A lone tryptophan marked one end of the binding site on the target, the OmpR-family phosphate regulon response regulator PhoB from Mucilaginibacter. Beside it lay a hydrophobic patch bordered by acidic side chains. A 69-residue minibinder was edited against this site in steps, each made on the best design so far, called the parent. All structures and binding effects were predictions from computer-built interfaces, and none was measured.

Target sequence: MNKAINETLKKILILEDNQDILEILSEWLTTAGYEVAAYDTVTDIIALTEAQQPDLVLIDYLLGGINGGEYCAQLKKHRTTGHIPVIMLSAHQRVIDSLGHYGWDAFVAKPFDLEYLTKRIDSLISE

Starting binder: SRKERFYRRGRRMFGRLHRKELHALRRVQAVGPGSPEYEDRLEKLREAYAQAALAQLFVEKLAERLAAQ

Predicted structure:
């Protein structure tokens, strides 16, 4: 008998307003075995996350002039999404440290090693 | 091959992001540190640099995968 268990791919929701970076992340994570839902804009992060049912959310800290940390805070405060791990991506570790903690589970500074990002994702989903 | 197509696409993405980085640099240079716009333009330059650098790392990883075949 085939011993393959019906695998549900882990699903990553990505918010990144730069199309090239969004494509890089989507291609990398798909090749690493994840299902990817990738968005360059969002009007209601709670509704989007509820519809997509991701196992982890990647949020760029700067989303077209909006602080992505505020989206993270919204997700963490909401009953149906607060359990979902969030990784923040940013060019500046020091700026994020000084602006306060929005409840993210991890912060990854740009530029980052793509395999390092995958390991962080695996670790947070497995917790 | 699919890996070669990914590699070529990655190089084009790097090219676009690097040109955006150069444009952001020129915008910083156009106003100088005393301008009210300076800090905002500098922050945009840092982001553009980080994006181009990420694309460069992506291209490097694709090249490694091609060499490992």
């Amino acid at each position: 008998m085939n011993k393959a268990i019906n695998e549900t791919l882990k699903k990553i929701l990505i918010l990144e307003d730069n199309q090239d970076i969004l494509e890089i992340l989507s291609e990398w994570l798909t090749t690493a075995g994840y299902e990817v839902a990738a968005y360059d804009t969002v009007t209601d992060i709670i509704a989007l996350t509820e519809a997509q049912q991701p196992d982890l959310v990647l949020i760029d800290y700067l989303l077209g002039g909006i602080n992505g940390g505020e989206y993270c805070a919204q997700l963490k405060k909401h009953r149906t999404t607060g359990h979902i791990p969030v990784i923040m991506l940013s060019a500046h570790q020091r700026v994020i440290d000084s602006l306060g903690h929005y409840g993210w589970d991890a912060f990854v500074a740009k530029p980052f090693d793509l395999e390092y990002l995958t390991k962080r994702i695996d670790s947070l989903i497995s917790e | 091959s699919r890996k070669e197509r990914f590699y070529r696409r990655g190089r084009r993405m790097f090219g676009r992001l690097h040109r955006k980085e150069l444009h952001a640099l020129r915008r910083v240079q156009a106003v100088g540190p005393g301008s009210p716009e300076y800090e905002d333009r500098l922050e945009k330059l840092r982001e553009a640099y980080a994006q181009a650098a990420l694309a460069q790392l992506f291209v490097e990883k694709l090249a490694e995968r091609l060499a490992a075949q």

The binder's first helix faced the target's acidic Asp20, Glu23 and Glu27. Its second helix ran from the target loops bearing His92 and Lys110, across Ile21, Ile24, Phe112 and Leu114, to Trp28.

The first step, R16H, replaced a first-helix arginine that formed a salt bridge with target Asp20. The model suggested that the edit hindered recognition of the target, and the parent was kept. The variant could not be placed reliably. Histidine, shorter and mostly uncharged, was probably a poor partner for the aspartate.

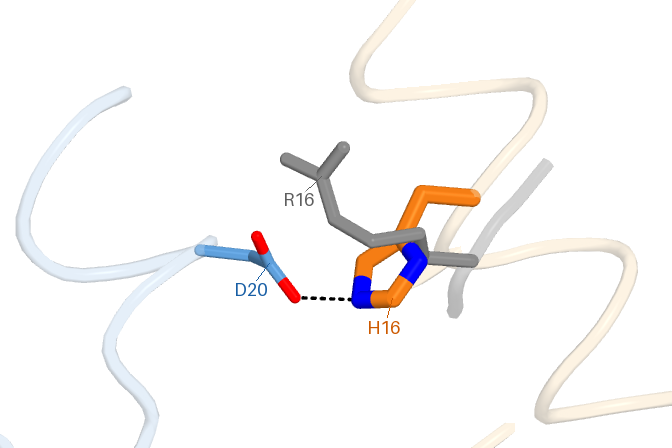
R16H beside target Asp20, with the old side chain in gray, the new one in orange and the target in blue. Dashes in these pictures mark polar contacts in a single prediction; the discussion ignores those that don't recur across predictions.

F58L changed a second-helix phenylalanine that rested against target Ile24, Trp28 and Leu114. With leucine present, the binder's predicted hold loosened greatly, and the edit was dropped. No dependable bound arrangement emerged. Since leucine is also hydrophobic, the patch may have required the size and flat shape of the ring.

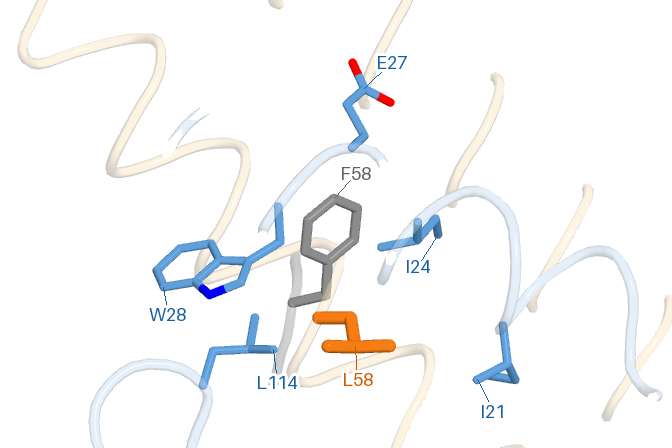
F58L among target Ile21, Ile24, Glu27, Trp28 and Leu114.

E47Y replaced a second-helix glutamate that paired with target Lys110 but also lay near the like charge of Asp60. In the model, it rendered the binder about as sticky as before and was not adopted. The tyrosine lay against target His92, while binder Gln51 left target Asn18 and hydrogen-bonded to Lys110. Removing an attraction and a repulsion together may have had little net effect.

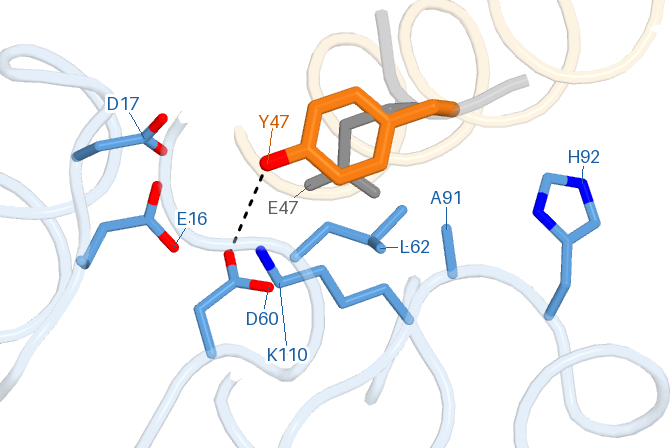
E47Y with nearby target residues, including Asp60, His92 and Lys110.

R65N shortened an arginine that leaned on target Trp28 near the end of the second helix. Against the parent, it was predicted to leave binding essentially unchanged, so the parent stayed. The asparagine made no lasting target contact. Among other shifts, binder Phe58 lost touch with target Trp28, and binder Lys61 lost its salt bridge to target Asp113, suggesting that these contacts were dispensable here.

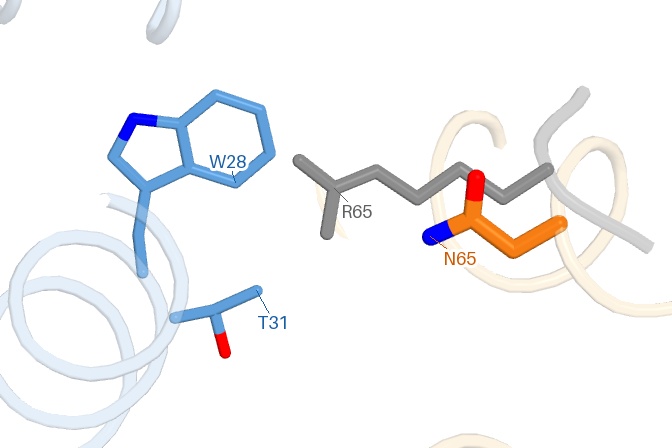
R65N near target Trp28 and Thr31.

A53E put glutamate in place of a second-helix alanine that sat against target Pro111. The prediction was that it weakened binding, and alanine was retained. The variant's placement was uncertain, but a long, charged side chain plausibly fitted badly where a methyl group had met the nonpolar proline ring.

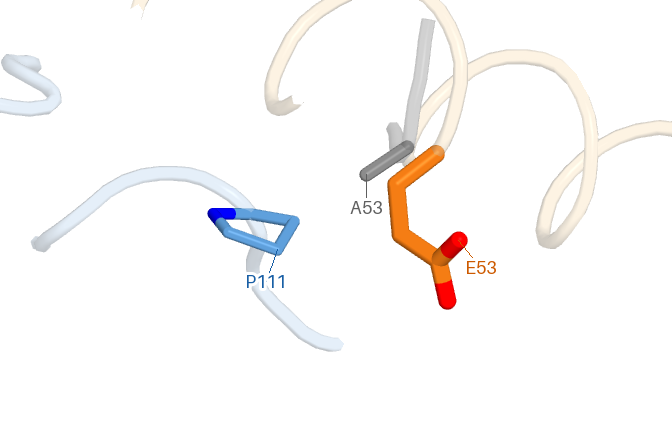
A53E beside target Pro111.

E43Q removed the charge from a second-helix glutamate in contact with target His92. For this variant, binding was expected to be on par with that of the parent, which was kept. The glutamine preserved the contact and added a hydrogen bond to the histidine. However, binder Arg46 lost contact with that histidine, and binder Glu47 no longer engaged target Asp60 or Lys110, so gains and losses may have balanced.

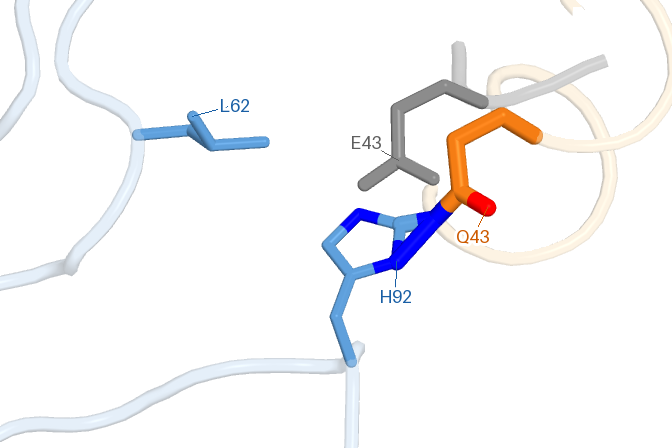
E43Q with target Leu62 and His92.

R65V exchanged the arginine lying on target Trp28 for a small, branched hydrophobic residue. Modelling suggested no real effect on recognition, and the parent stood. Valine found no steady partner, and binder Phe58 and Lys61 lost the same contacts as with R65N. Binder Arg2 also took over from Arg9 in pairing with target Glu27. Position 65 again appeared to contribute little.

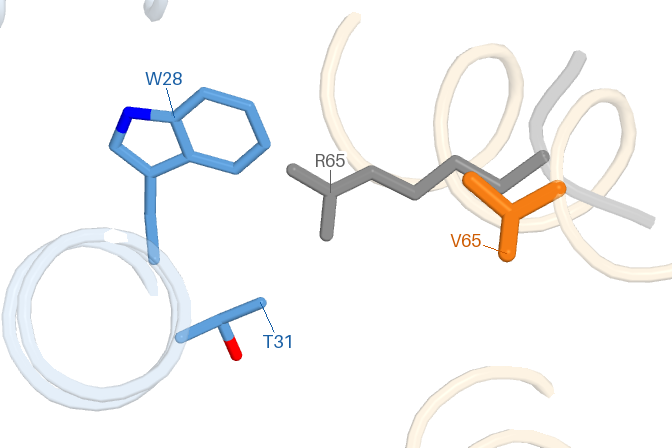
R65V near target Trp28 and Thr31.

E47K/R65V reversed the charge beside target Asp60 and Lys110 while again removing the arginine from Trp28. With both edits present, the binder's predicted hold stayed about level, and neither was carried forward. The new lysine formed a salt bridge with target Asp17, touched Leu62 and hydrogen-bonded to its backbone, while the valine remained unengaged. Losses elsewhere, including the hydrogen bond from binder Gln51 to target Asn18, may have offset these gains.

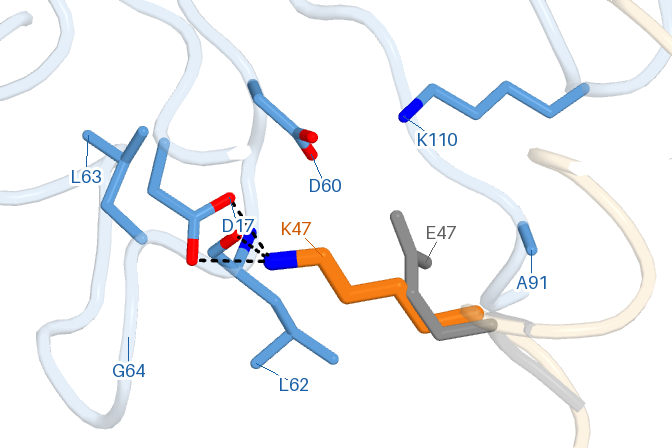
E47K among target residues including Asp17, Asp60, Leu62 and Lys110.

E43Q/E47P altered the glutamate on target His92 together with the one near Asp60 and Lys110. As modelled, the pair rendered the binder far less sticky and was discarded. No trustworthy complex was obtained. Because E43Q alone had been neutral, proline was the likely cause: it lacks the backbone amide hydrogen that a helix uses for bonding and could have distorted the second helix.

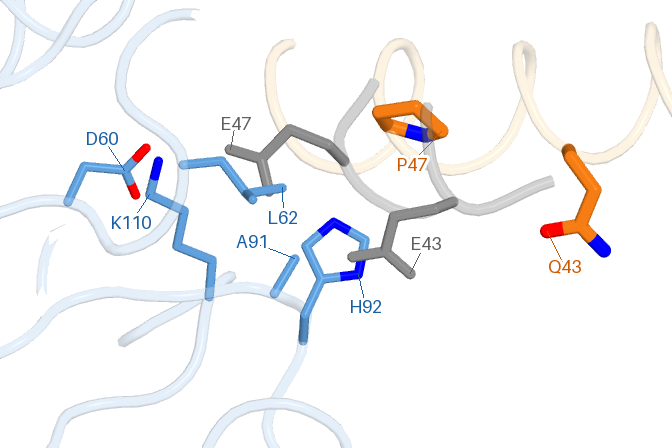
E43Q/E47P with target Asp60, Leu62, Ala91, His92 and Lys110.

F58I/R65E replaced the phenylalanine on target Ile24, Trp28 and Leu114, along with the arginine that shared Trp28. Relative to the parent, the result was predicted to be a poorer binder and was set aside. Its contacts could not be assigned with confidence. Loss of the ring would agree with F58L, but the new negative charge was never tested alone and may also have mattered.

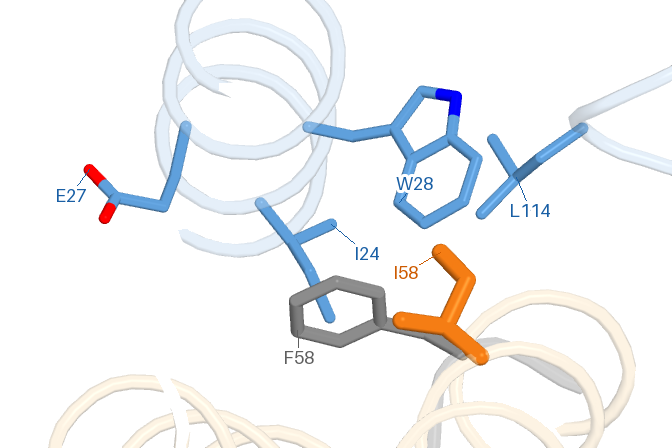
F58I among target Ile24, Glu27, Trp28 and Leu114.

F58H offered a different aromatic ring to the same patch of target Ile24, Trp28 and Leu114. The computed estimate was that it weakened binding, so phenylalanine remained. The model settled on no clear pose. Histidine is smaller and more polar, and together with the aliphatic variants it suggested a need for a large ring that was also nonpolar.

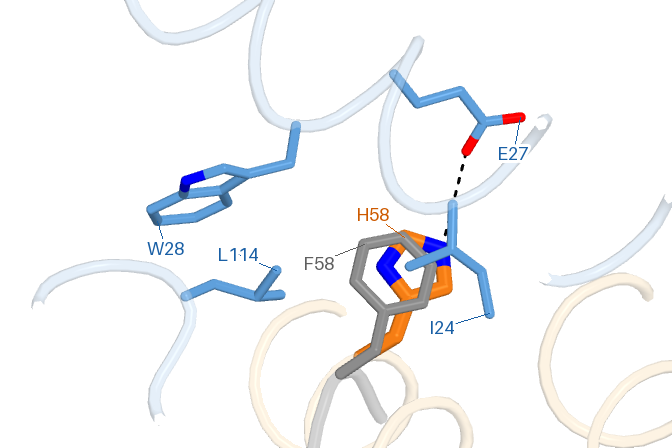
F58H among target Ile24, Glu27, Trp28 and Leu114.

L17I swapped a first-helix leucine touching target Asp20 for its isomer. For this variant, binding was expected to be much weaker than the parent's, and the edit was rejected. There was no reliable structure to explain so large an effect. Isoleucine branches closer to the backbone, which may have disturbed the helix or its fit to the target.

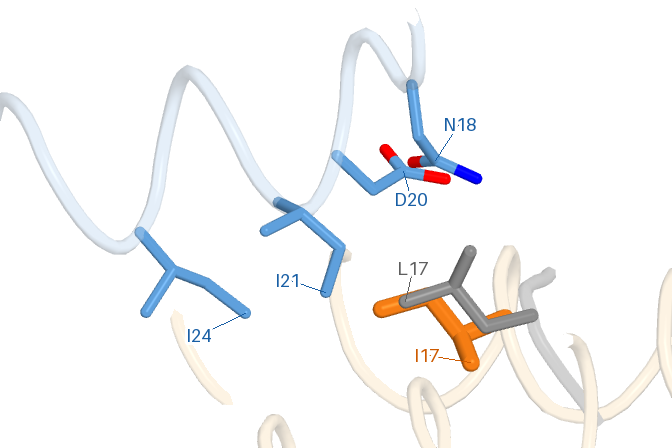
L17I with target Asn18, Asp20, Ile21 and Ile24.

Q51N removed one methylene from a second-helix glutamine that contacted target Asn18 and Ile21 and hydrogen-bonded to Asn18. The model suggested that it greatly enhanced recognition, and the variant became the parent. The asparagine stayed against target Ile21 and hydrogen-bonded to Lys110, while binder Lys61 lost its bridge to target Asp113. Glutamine had made a similar switch of partners in E47Y without benefit, so the shorter side chain's fit may have mattered more than the new bond.

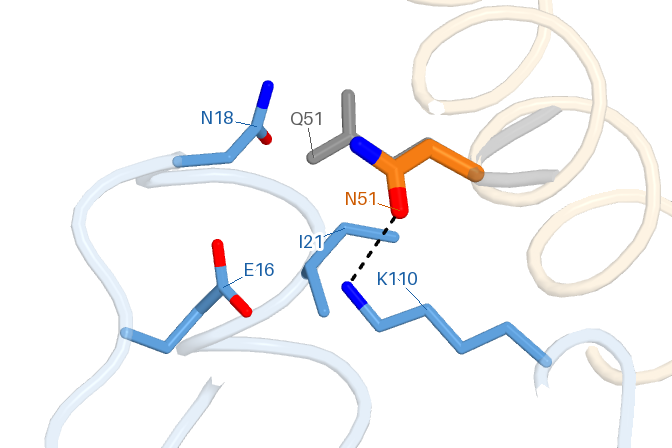
Q51N with target Glu16, Asn18, Ile21 and Lys110.

L57D, made on the Q51N parent, replaced a second-helix leucine that only grazed target Pro111 and Phe112. With aspartate present, the predicted hold was about the same, and the edit was not kept. The aspartate touched target Leu114 and hydrogen-bonded to its backbone, but sat near the like charge of Asp113, which may have cancelled the gain. Among other changes, binder Lys61 moved its salt bridge from target Glu115 to Asp113, and binder Asn51 lost its bond to target Lys110.

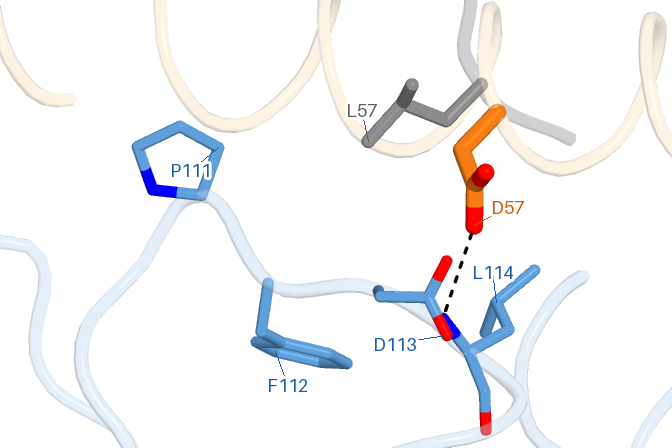
L57D beside target Pro111, Phe112, Asp113 and Leu114.

F6T substituted threonine for a first-helix phenylalanine lying against target Glu27. In the calculation, it rendered the binder far stickier, and it joined Q51N in the parent. Threonine touched the same glutamate and no other contact changed, so the contacts did not explain the gain. A small polar residue may simply have suited this acidic surface better than a bulky hydrophobic ring.

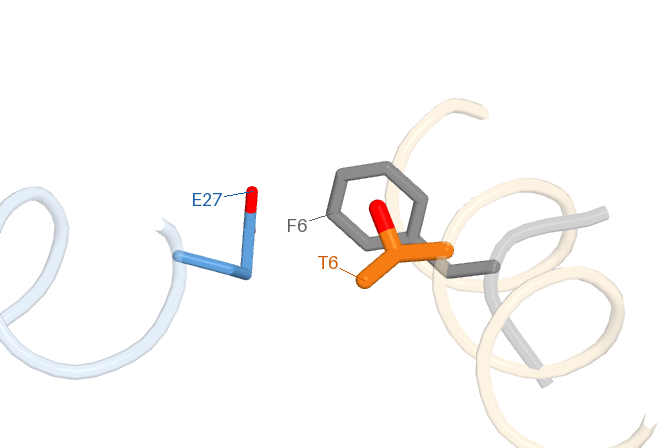
F6T beside target Glu27.

A50L enlarged a second-helix alanine that sat against target Lys110. Against the F6T/Q51N parent, it was predicted to give a much poorer binder, and alanine stayed. The leucine met target Ala91 instead of Lys110. The helix probably approached these loops too closely to accommodate the added bulk.

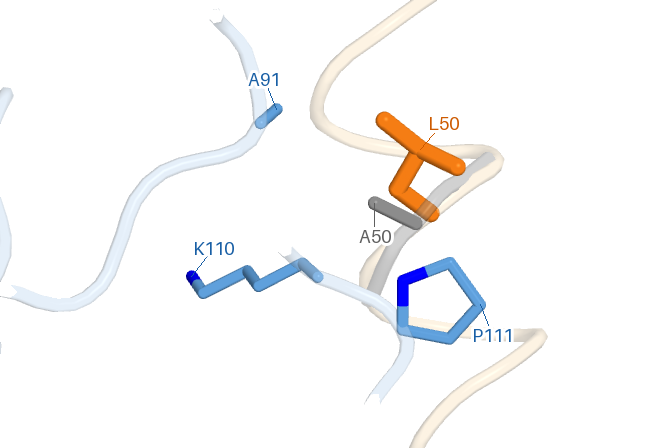
A50L with target Ala91, Lys110 and Pro111.

E47H replaced the glutamate that, in this parent, touched target Leu62 and lay near Asp60. The expectation from the model was that it left binding unchanged, and it was not taken up. Histidine kept the Leu62 contact without the charge repulsion, and binder Ala50 gained a contact with target Ala91. As with tyrosine and lysine, the position seemed tolerant of side chains compatible with a helix.

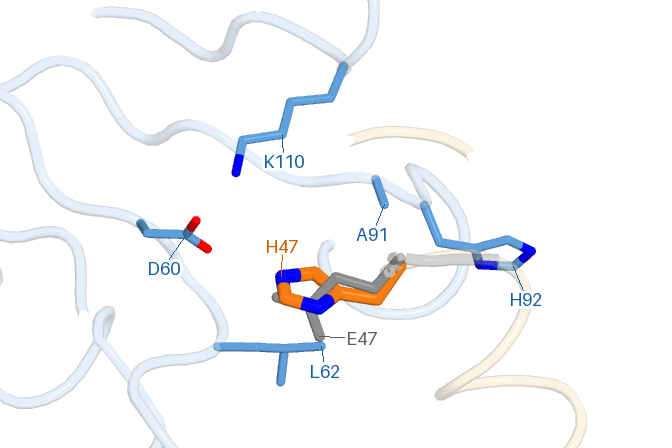
E47H with target Asp60, Leu62, Ala91, His92 and Lys110.

L54I/L57N changed two second-helix leucines, the first resting on target Ile21, Phe112 and Leu114 and the second just brushing Pro111 and Phe112. For this variant, binding was expected to be stronger than the parent's, and both edits were adopted. The isoleucine contacted target Ile21, Lys110, Pro111 and Phe112, while the asparagine hydrogen-bonded to Asp113 and the Leu114 backbone. Binder Lys61 regained its bridge to target Asp113, and binder Asn51 lost its bond to target Lys110. The neutral amide may have supplied the backbone bond seen with L57D without the repulsion, although neither edit was tested alone.

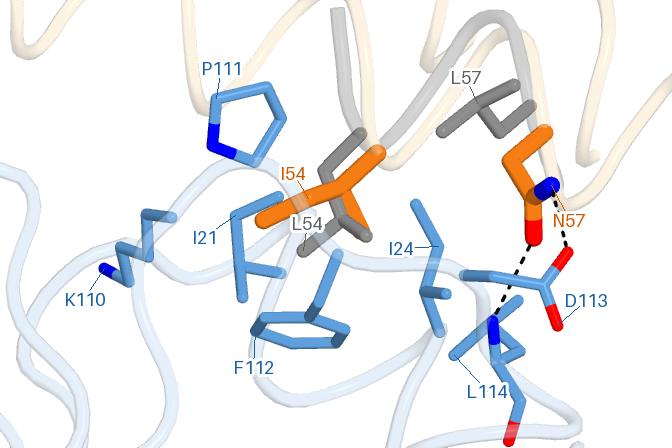
L54I/L57N with target Ile21, Ile24 and the stretch from Lys110 to Leu114.

The best design overall was F6T/Q51N/L54I/L57N, which had a confidently modelled interface and was predicted to bind far better than the start.

Final binder: SRKERTYRRGRRMFGRLHRKELHALRRVQAVGPGSPEYEDRLEKLREAYANAAIAQNFVEKLAERLAAQ

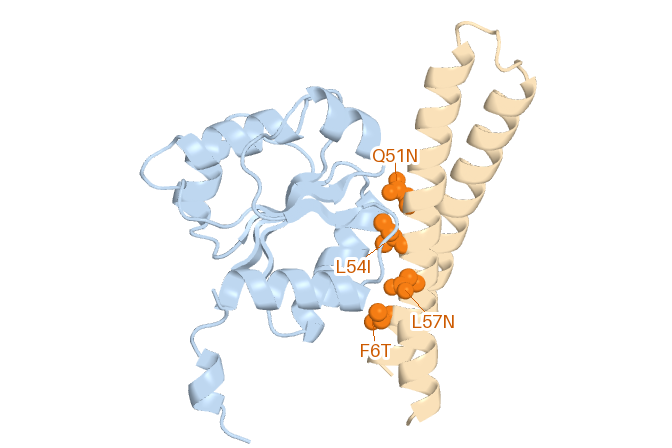
The whole final complex, with the target in pale blue, the binder in pale orange and the side chains that differ from the start as orange spheres.

Taken together, the predictions favored a binder whose second helix carried a hydrophobic center: Phe58 on target Ile24, Trp28 and Leu114, and an aliphatic residue at position 54 on target Ile21 and Phe112. Around it they favored short side chains, with alanine at binder positions 50 and 53 facing target Lys110 and Pro111, and asparagine at 51 against target Ile21. Binder Asn57, in combination with Ile54, suited target Asp113 and the neighboring backbone. On the first helix, the preferred design had threonine at 6, leucine at 17 and arginine at 16 paired with target Asp20. Binder Arg2, Arg9, Met13 and Lys61 also lined the interface but were never varied.

Binder positions 43, 47 and 65 tolerated several substitutions without predicted gain, even when new polar bonds formed. The predictions disfavored replacing the ring at 58, adding bulk at 50 or a long acidic side chain at 53, putting histidine at 16 or isoleucine at 17, and, most likely, placing proline within the second helix.